The target is the bacterial tRNA threonylcarbamoyladenosine biosynthesis protein TsaE.

Target sequence: MRVVTLYTDNEHDTFRMGVAMGELCEAGDILALWGELGAGKTLLTRGVARGLGIPAHIPITSPTFTFINEYDGRLHLYHLDLYRISHPDELETLPWKECLFGGGVAVIEWPDRLGDQLPRERWDVRIVVTGDENRTIQLEGHGERQEGRLERWADRCQEKRPIPSV

Starting nanobody, numbered sequentially along its chain: QVQLQESGGGLVQPGGSLRLSCAASGLTSSNYSRSWYRQAPGKERELVATTSAGGGTTQYADSVKGRFTISRDNAKNTVSLQMNSLKPEDTAVYYCNLIDFRPGRSDQYWGQGTQVTVSS

The two are predicted to dock like this:
Amino acid sequence: MRVVTLYTDNEHDTFRMGVAMGELCEAGDILALWGELGAGKTLLTRGVARGLGIPAHIPITSPTFTFINEYDGRLHLYHLDLYRISHPDELETLPWKECLFGGGVAVIEWPDRLGDQLPRERWDVRIVVTGDENRTIQLEGHGERQEGRLERWADRCQEKRPIPSV
Amino acid sequence: QVQLQESGGGLVQPGGSLRLSCAASGLTSSNYSRSWYRQAPGKERELVATTSAGGGTTQYADSVKGRFTISRDNAKNTVSLQMNSLKPEDTAVYYCNLIDFRPGRSDQYWGQGTQVTVSS
Repeated sequence: MRVVTLYTDNEHDTFRMGVAMGELCEAGDILALWGELGAGKTLLTRGVARGLGIPAHIPITSPTFTFINEYDGRLHLYHLDLYRISHPDELETLPWKECLFGGGVAVIEWPDRLGDQLPRERWDVRIVVTGDENRTIQLEGHGERQEGRLERWADRCQEKRPIPSV
Repeated sequence: QVQLQESGGGLVQPGGSLRLSCAASGLTSSNYSRSWYRQAPGKERELVATTSAGGGTTQYADSVKGRFTISRDNAKNTVSLQMNSLKPEDTAVYYCNLIDFRPGRSDQYWGQGTQVTVSS
């Protein structure tokens, strides 16, 4: 398995890293976001949305109580927050399979709640708080398609590019 | 269980060099990152250099690019920071950091720190 470690030293850079990921997303991409509460998962997701061309004025907020929010961009974005899922039976009432396998882009906060149902073909983004504004972020591609794209994703995520206007 | 010990700090004149070393014990996996952070008096801790277990990704703070080199010796579980062309603004306590990435919750470890002082 191939992994790349990245870092950010402020919120703007974490957001910009998300923009890079969103610009590179292809149909069917699944991003599993790992990290403690407040690590920057929703901030990264806002970046992904911007990189998909979703207008800046559209609020991207964590769907902690609704579990799933959807947005139209270059690809359809499904934003899942499974924080409040405490038992696997609760997943049966959510259309999570339609989100993950519907040909858009899925961003999943708290992916551990899917357990063994978390797809093998995915991106894992692990965010570790290393200081007040510092984050260490591991990007891992699971599956042949993701592994073949990892180097390009890592390179783009390290660039200090202007945030695109929408 | 993971323990980190820094060494190699000291007093040096501007333009001089130091080599920091961080030995790790208690490692049970190979999916980890090794980093150096520094903290000057009255400032926030900042990243200096990082490298990952997967290879191919080494990153440096802009302020140290071209002057500092991070390297790993996996056989000795040691990461080193070669610091050349040192400047007074490099004065800080330097900490090594290890993150053991796990599918659920990643574990983070810090060393005790080693002082680097750059003064004429």

All structures and changes in binding described here come from prediction, not measurement.

## Mutant 1

For Thr57Asn + Pro103Leu, the predicted binding outcome is a large loss against the starting design, the initial running best. Thr57 in CDR2 only grazes target Val4 and Thr5, and Pro103 in CDR3 grazes target Trp34 and Arg126. The mutant has no reliable pose, which such light contacts do not explain.

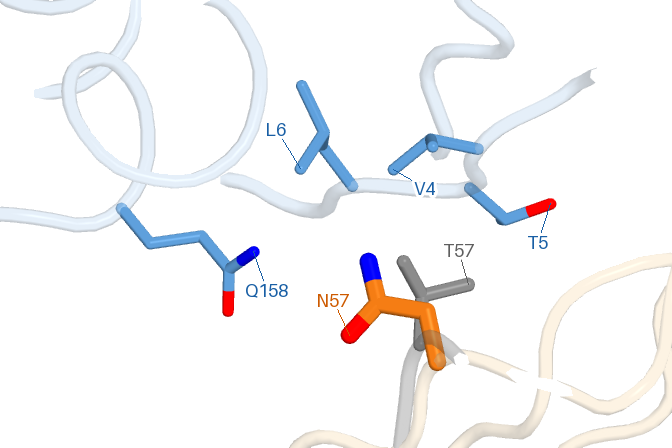
Thr57Asn overlaid on the earlier pose near target Val4 and Thr5, with the old side chain gray, the new one orange and target residues blue. These views use one predicted model apiece and draw its polar contacts as dashes; the description keeps to bonds found in a majority of the models.

## Mutant 2

With Ser52Tyr + Ile99Leu, predicted affinity falls far below the running best. Ser52 in CDR2 brushes target Thr5, while Ile99 in CDR3 rests against target Val128 and Thr136. No convincing complex emerges. Tyrosine may be too bulky, or leucine's different branching may spoil the fit.

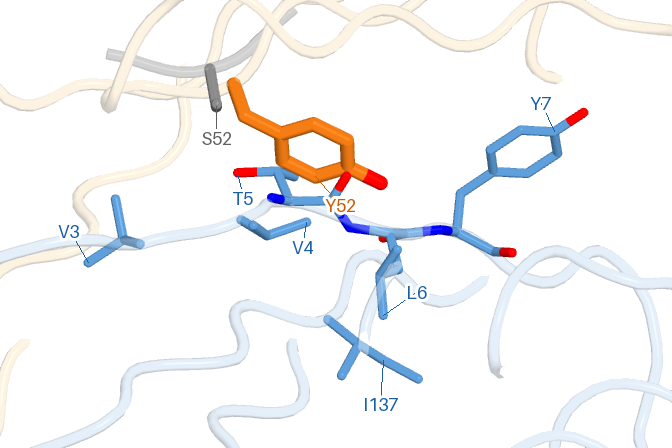
Ser52Tyr overlaid on the earlier pose near target Val4, Thr5 and Tyr7.

## Mutant 3

Consider Ile99Glu + Pro103Ser, which is predicted to hurt binding badly. The binder's placement becomes uncertain. Glutamate would bring a charge against target Val128, where isoleucine offers a hydrocarbon surface, though losing proline's constraint on CDR3 may also matter.

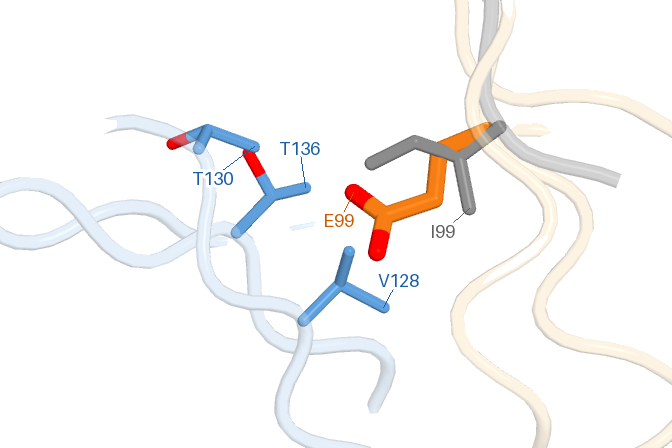
Ile99Glu overlaid on the earlier pose beside target Val128, Thr130 and Thr136.

## Mutant 4

Phe101Lys + Pro103Asn is expected to bind far more weakly than the running best. The ring of Phe101 in CDR3 lies against target Arg126 and Gln138, and the mutant finds no dependable pose. Lysine plausibly suits this site poorly, replacing a flat face with a positive charge near an arginine.

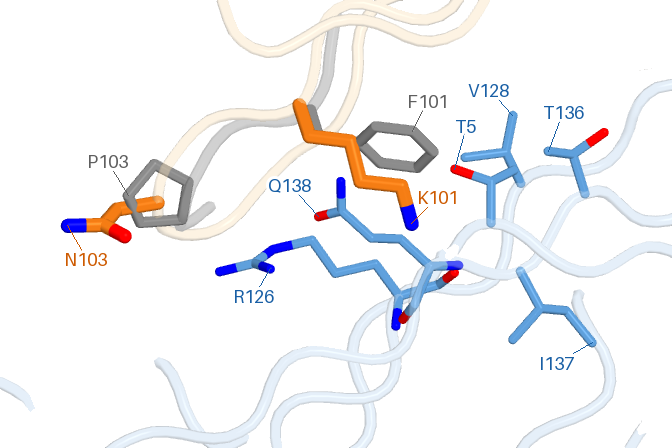
Phe101Lys + Pro103Asn overlaid on the earlier pose near target Arg126, Val128 and Gln138.

## Mutant 5

The computed outcome of Thr50Asn + Phe101Asn is a large loss of target engagement. Thr50 in CDR2 sits against target Tyr7, so both mutations put a polar amide at a packing site. With no trustworthy pose, their effects cannot be separated.

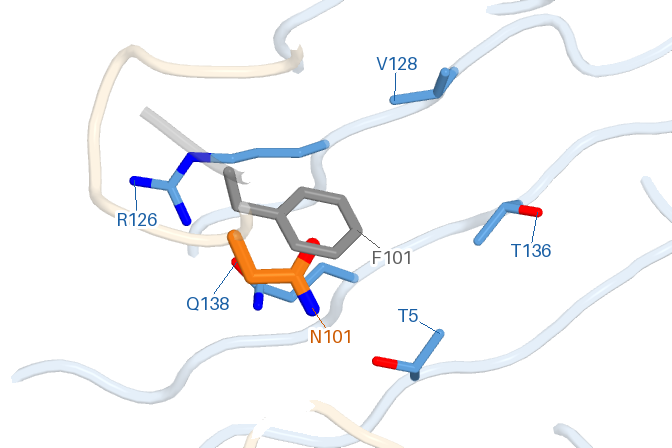
Phe101Asn overlaid on the earlier pose near target Arg126 and Gln138.

## Mutant 6

Relative to the running best, Phe101Asn + Ser106Asp strongly disfavors the modelled complex. Ser106 in CDR3 makes only glancing contact with target Arg126 and Val128. Aspartate might complement that arginine, yet no settled pose appears, and the missing Phe101 ring is again a suspect.

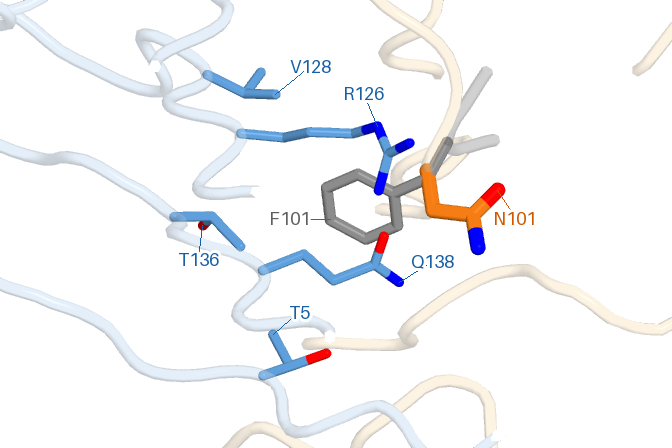
Phe101Asn overlaid on the earlier pose beside target Arg126, Val128 and Gln138.

## Mutant 7

For Asn31Ser + Phe101Leu, the predicted result is a large loss against the running best. Asn31 in CDR1 hydrogen-bonds to target Gln138, which Phe101 also touches. The mutant cannot be placed with confidence. Serine has less reach, and leucine, although hydrophobic, may not substitute for a broad ring.

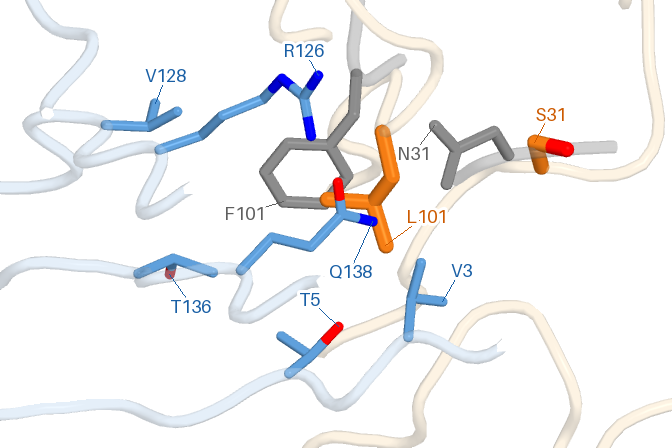
Asn31Ser + Phe101Leu overlaid on the earlier pose around target Arg126 and Gln138.

## Mutant 8

With Asn31Asp + Phe101Lys, computed affinity drops far below the running best. Both mutations introduce charge where neutral side chains meet target Gln138, and no reliable complex forms. Every replacement of Phe101 so far accompanies a steep decline, though none is tested alone.

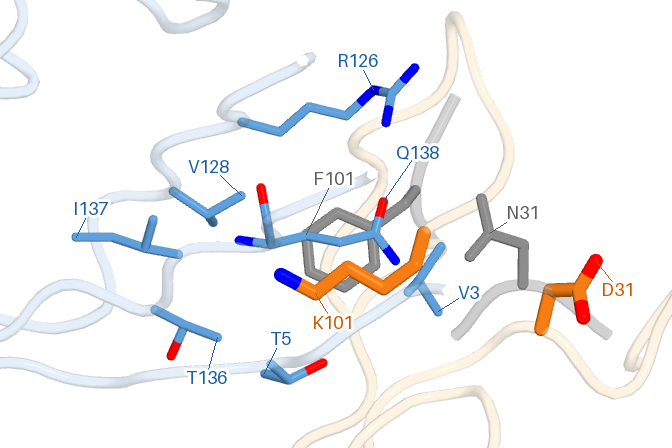
Asn31Asp + Phe101Lys overlaid on the earlier pose around target Arg126 and Gln138.

## Mutant 9

Take Ile99Val + Pro103Leu, which is predicted to harm binding severely. Valine keeps isoleucine's branching but has one carbon fewer to offer target Val128 and Thr136. The pose is again unresolved. The site may need isoleucine's exact shape, but Pro103Leu could equally be responsible.

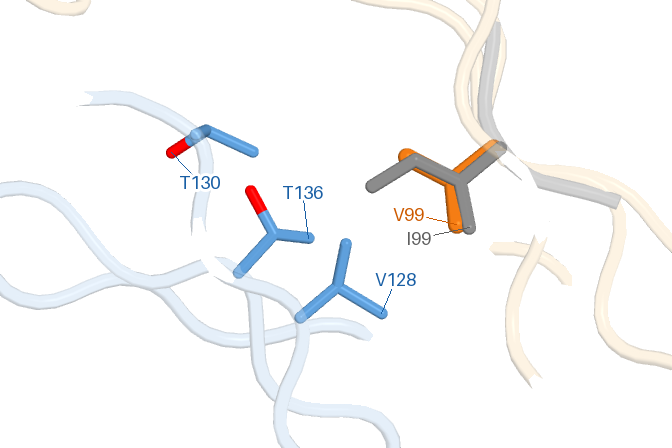
Ile99Val overlaid on the earlier pose beside target Val128, Thr130 and Thr136.

## Mutant 10

Gly55Glu + Gly104Arg is expected to bind more strongly than the running best. In CDR3, Gly104 scarcely reaches target Trp34, whereas arginine packs against it. Position 55 in CDR2 has no steady target contact before or after, and framework Tyr37 loses its packing with target Asn134.

A long side chain lying on the tryptophan is the likeliest source of the gain, although replacing glycines may also stiffen the loops. Both mutations carry forward into the new running best.

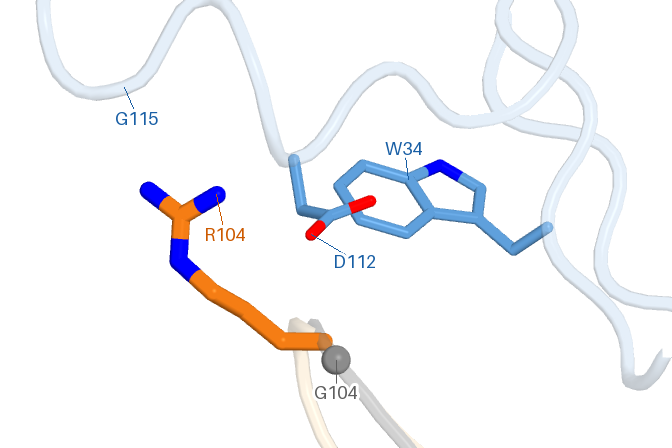
Gly104Arg with target Trp34, Asp112 and Gly115.

## Mutant 11

The predicted outcome of Ser33Val + Thr50Ile is improved target engagement. In the running best, Ser33 in CDR1 only skims target Thr5, Tyr7 and Thr136; valine packs against Thr5. Isoleucine gives up Thr50's hydrogen bond to target Tyr7 but keeps the packing.

Elsewhere, binder Phe101 extends its contact to target Val128 and Thr136, binder Tyr37 regains target Asn134, and binder Asn31 loses its hydrogen bond to target Gln138. Nonpolar packing on these strands appears to outweigh the lost bonds. Both mutations join the running best.

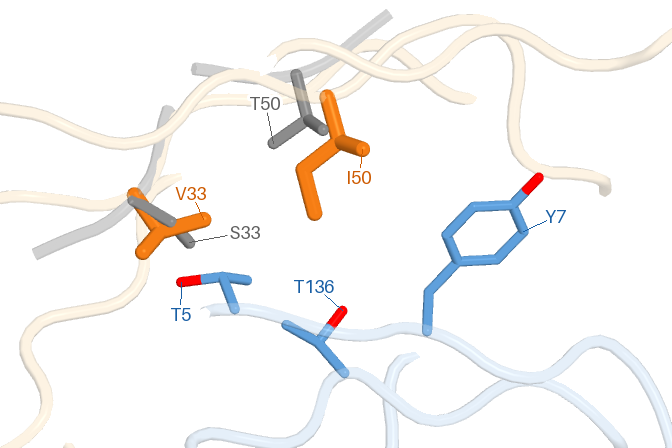
Ser33Val + Thr50Ile against target Thr5, Tyr7 and Thr136.

## Mutant 12

Relative to the running best, Pro103Leu + Ser106Thr is predicted to disfavor complex formation. Leucine preserves the backbone hydrogen bond that Pro103 now makes to target Arg126, and threonine turns Ser106's light touch into packing on target Val128. These contacts do not explain the decline; proline may help by holding CDR3 in shape.

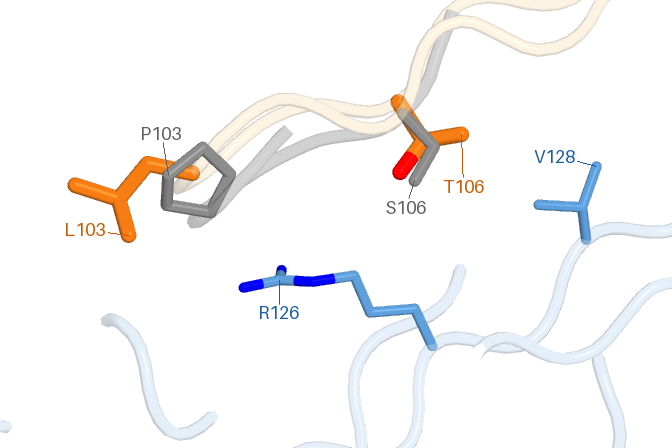
Pro103Leu + Ser106Thr beside target Arg126 and Val128.

## Mutant 13

For Glu55Met + Phe101Trp, the computed binding outcome is a large loss against the running best. Glu55 now brushes target Val3 and Val4, while methionine packs on target Glu151. Tryptophan keeps phenylalanine's partners and adds target Ile137, but binder Arg104 loses its packing on target Trp34. The larger ring may displace CDR3, so that wider contact locally comes at a cost elsewhere.

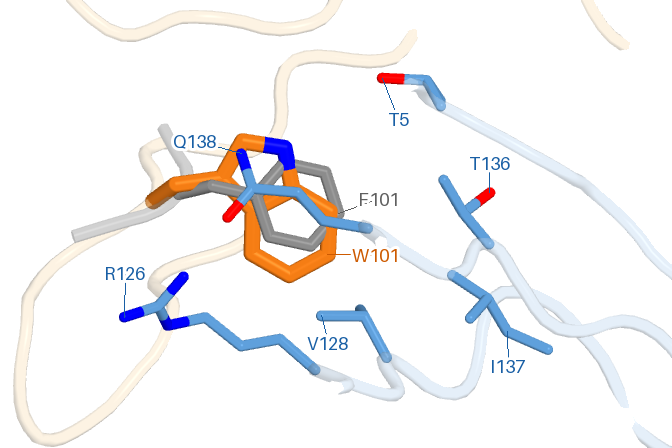
Phe101Trp among target Arg126, Val128, Thr136, Ile137 and Gln138.

## Mutant 14

With Phe101Lys + Pro103Ser, predicted affinity sinks far below the running best. Phe101 spans target Arg126, Val128, Thr136 and Gln138, and a slender, charged lysine probably cannot cover that patch. With the proline also gone, no credible pose remains.

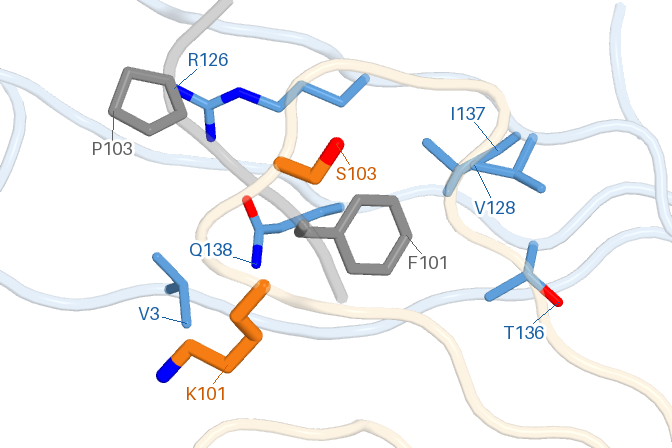
Phe101Lys + Pro103Ser overlaid on the earlier pose near target Arg126, Val128 and Gln138.

## Mutant 15

Consider Phe101Ser + Pro103Lys, which is predicted to impair binding greatly. Serine would leave the ring's site largely empty, and lysine brings a positive charge near target Arg126. Either could account for the lack of a dependable pose.

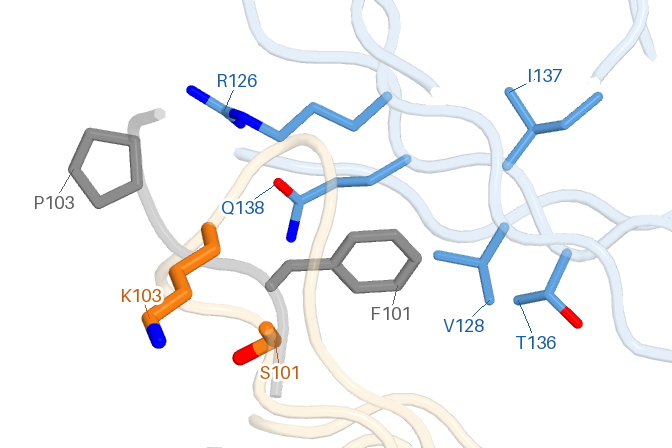
Phe101Ser + Pro103Lys overlaid on the earlier pose near target Arg126, Val128 and Gln138.

## Mutant 16

Glu55Ile + Arg104Gln is expected to bind about as well as the running best, which stays unchanged. Isoleucine packs on target Val4 and Glu151, and glutamine takes over arginine's contact with target Trp34. Binder Arg45 gains a hydrogen bond to the backbone of target Thr130, and binder Ser52 gains one to target Thr5. Packing may matter more than charge at position 104, although the added contacts could mask a cost.

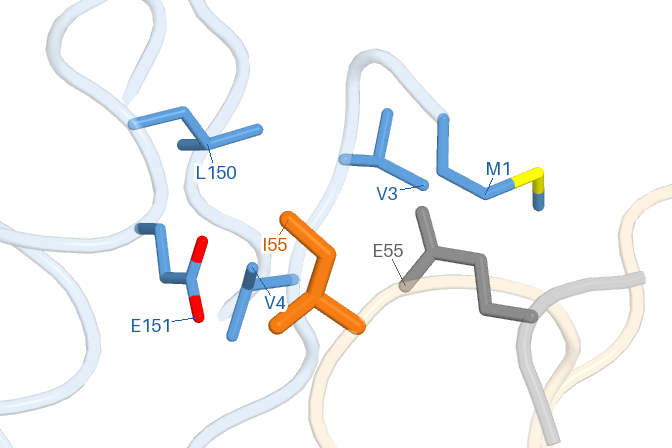
Glu55Ile, with the old binder overlaid on the new pose, near target Val3, Val4 and Glu151.

## What the target asks of a binder

The overall best is mutant 11, carrying Ser33Val + Thr50Ile + Gly55Glu + Gly104Arg. It has a confidently modelled interface and is predicted to bind far better than the starting design.

Its sequence: QVQLQESGGGLVQPGGSLRLSCAASGLTSSNYVRSWYRQAPGKERELVAITSAGEGTTQYADSVKGRFTISRDNAKNTVSLQMNSLKPEDTAVYYCNLIDFRPRRSDQYWGQGTQVTVSS

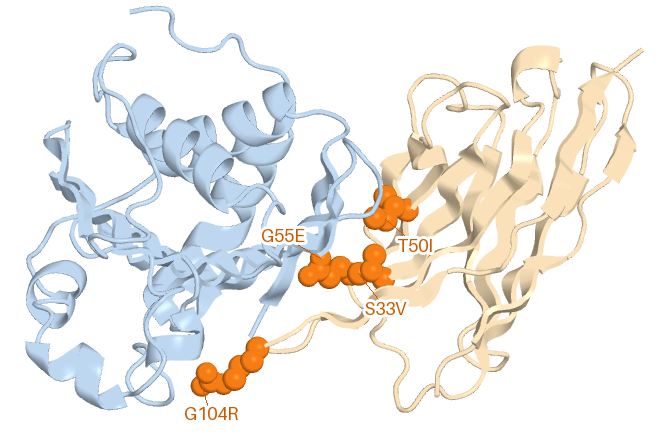
The whole final complex, with the target pale blue, the binder pale orange and side chains that differ from the start as orange spheres.

The predictions favor close, largely nonpolar packing across the target's strands. In CDR3, they favor Ile99 against target Val128 and Thr136, Phe101 over the patch from target Arg126 to Gln138, proline at 103, and a long side chain such as arginine or glutamine at 104 against target Trp34. In CDR1 and CDR2, they favor branched hydrophobic residues, Val33 and Ile50, on target Thr5 and Tyr7. Position 55 appears more tolerant.

Supporting contacts are never mutated here: binder Leu47 and Gln59 meet target Tyr7, binder Tyr37 and Trp110 meet target Thr130, and binder Arg102 and Gln108 hydrogen-bond to target Arg126 and the Val129 backbone, respectively. Binder Glu44 remains near the like-charged target Asp132, a possible liability left untested.

The predictions argue against replacing Ile99, Phe101 or Pro103, even with similar residues, although all the evidence comes from paired mutations. They also caution against adding bulk merely to gain contacts, since a well-fitting side chain appears to serve this surface better than a larger one.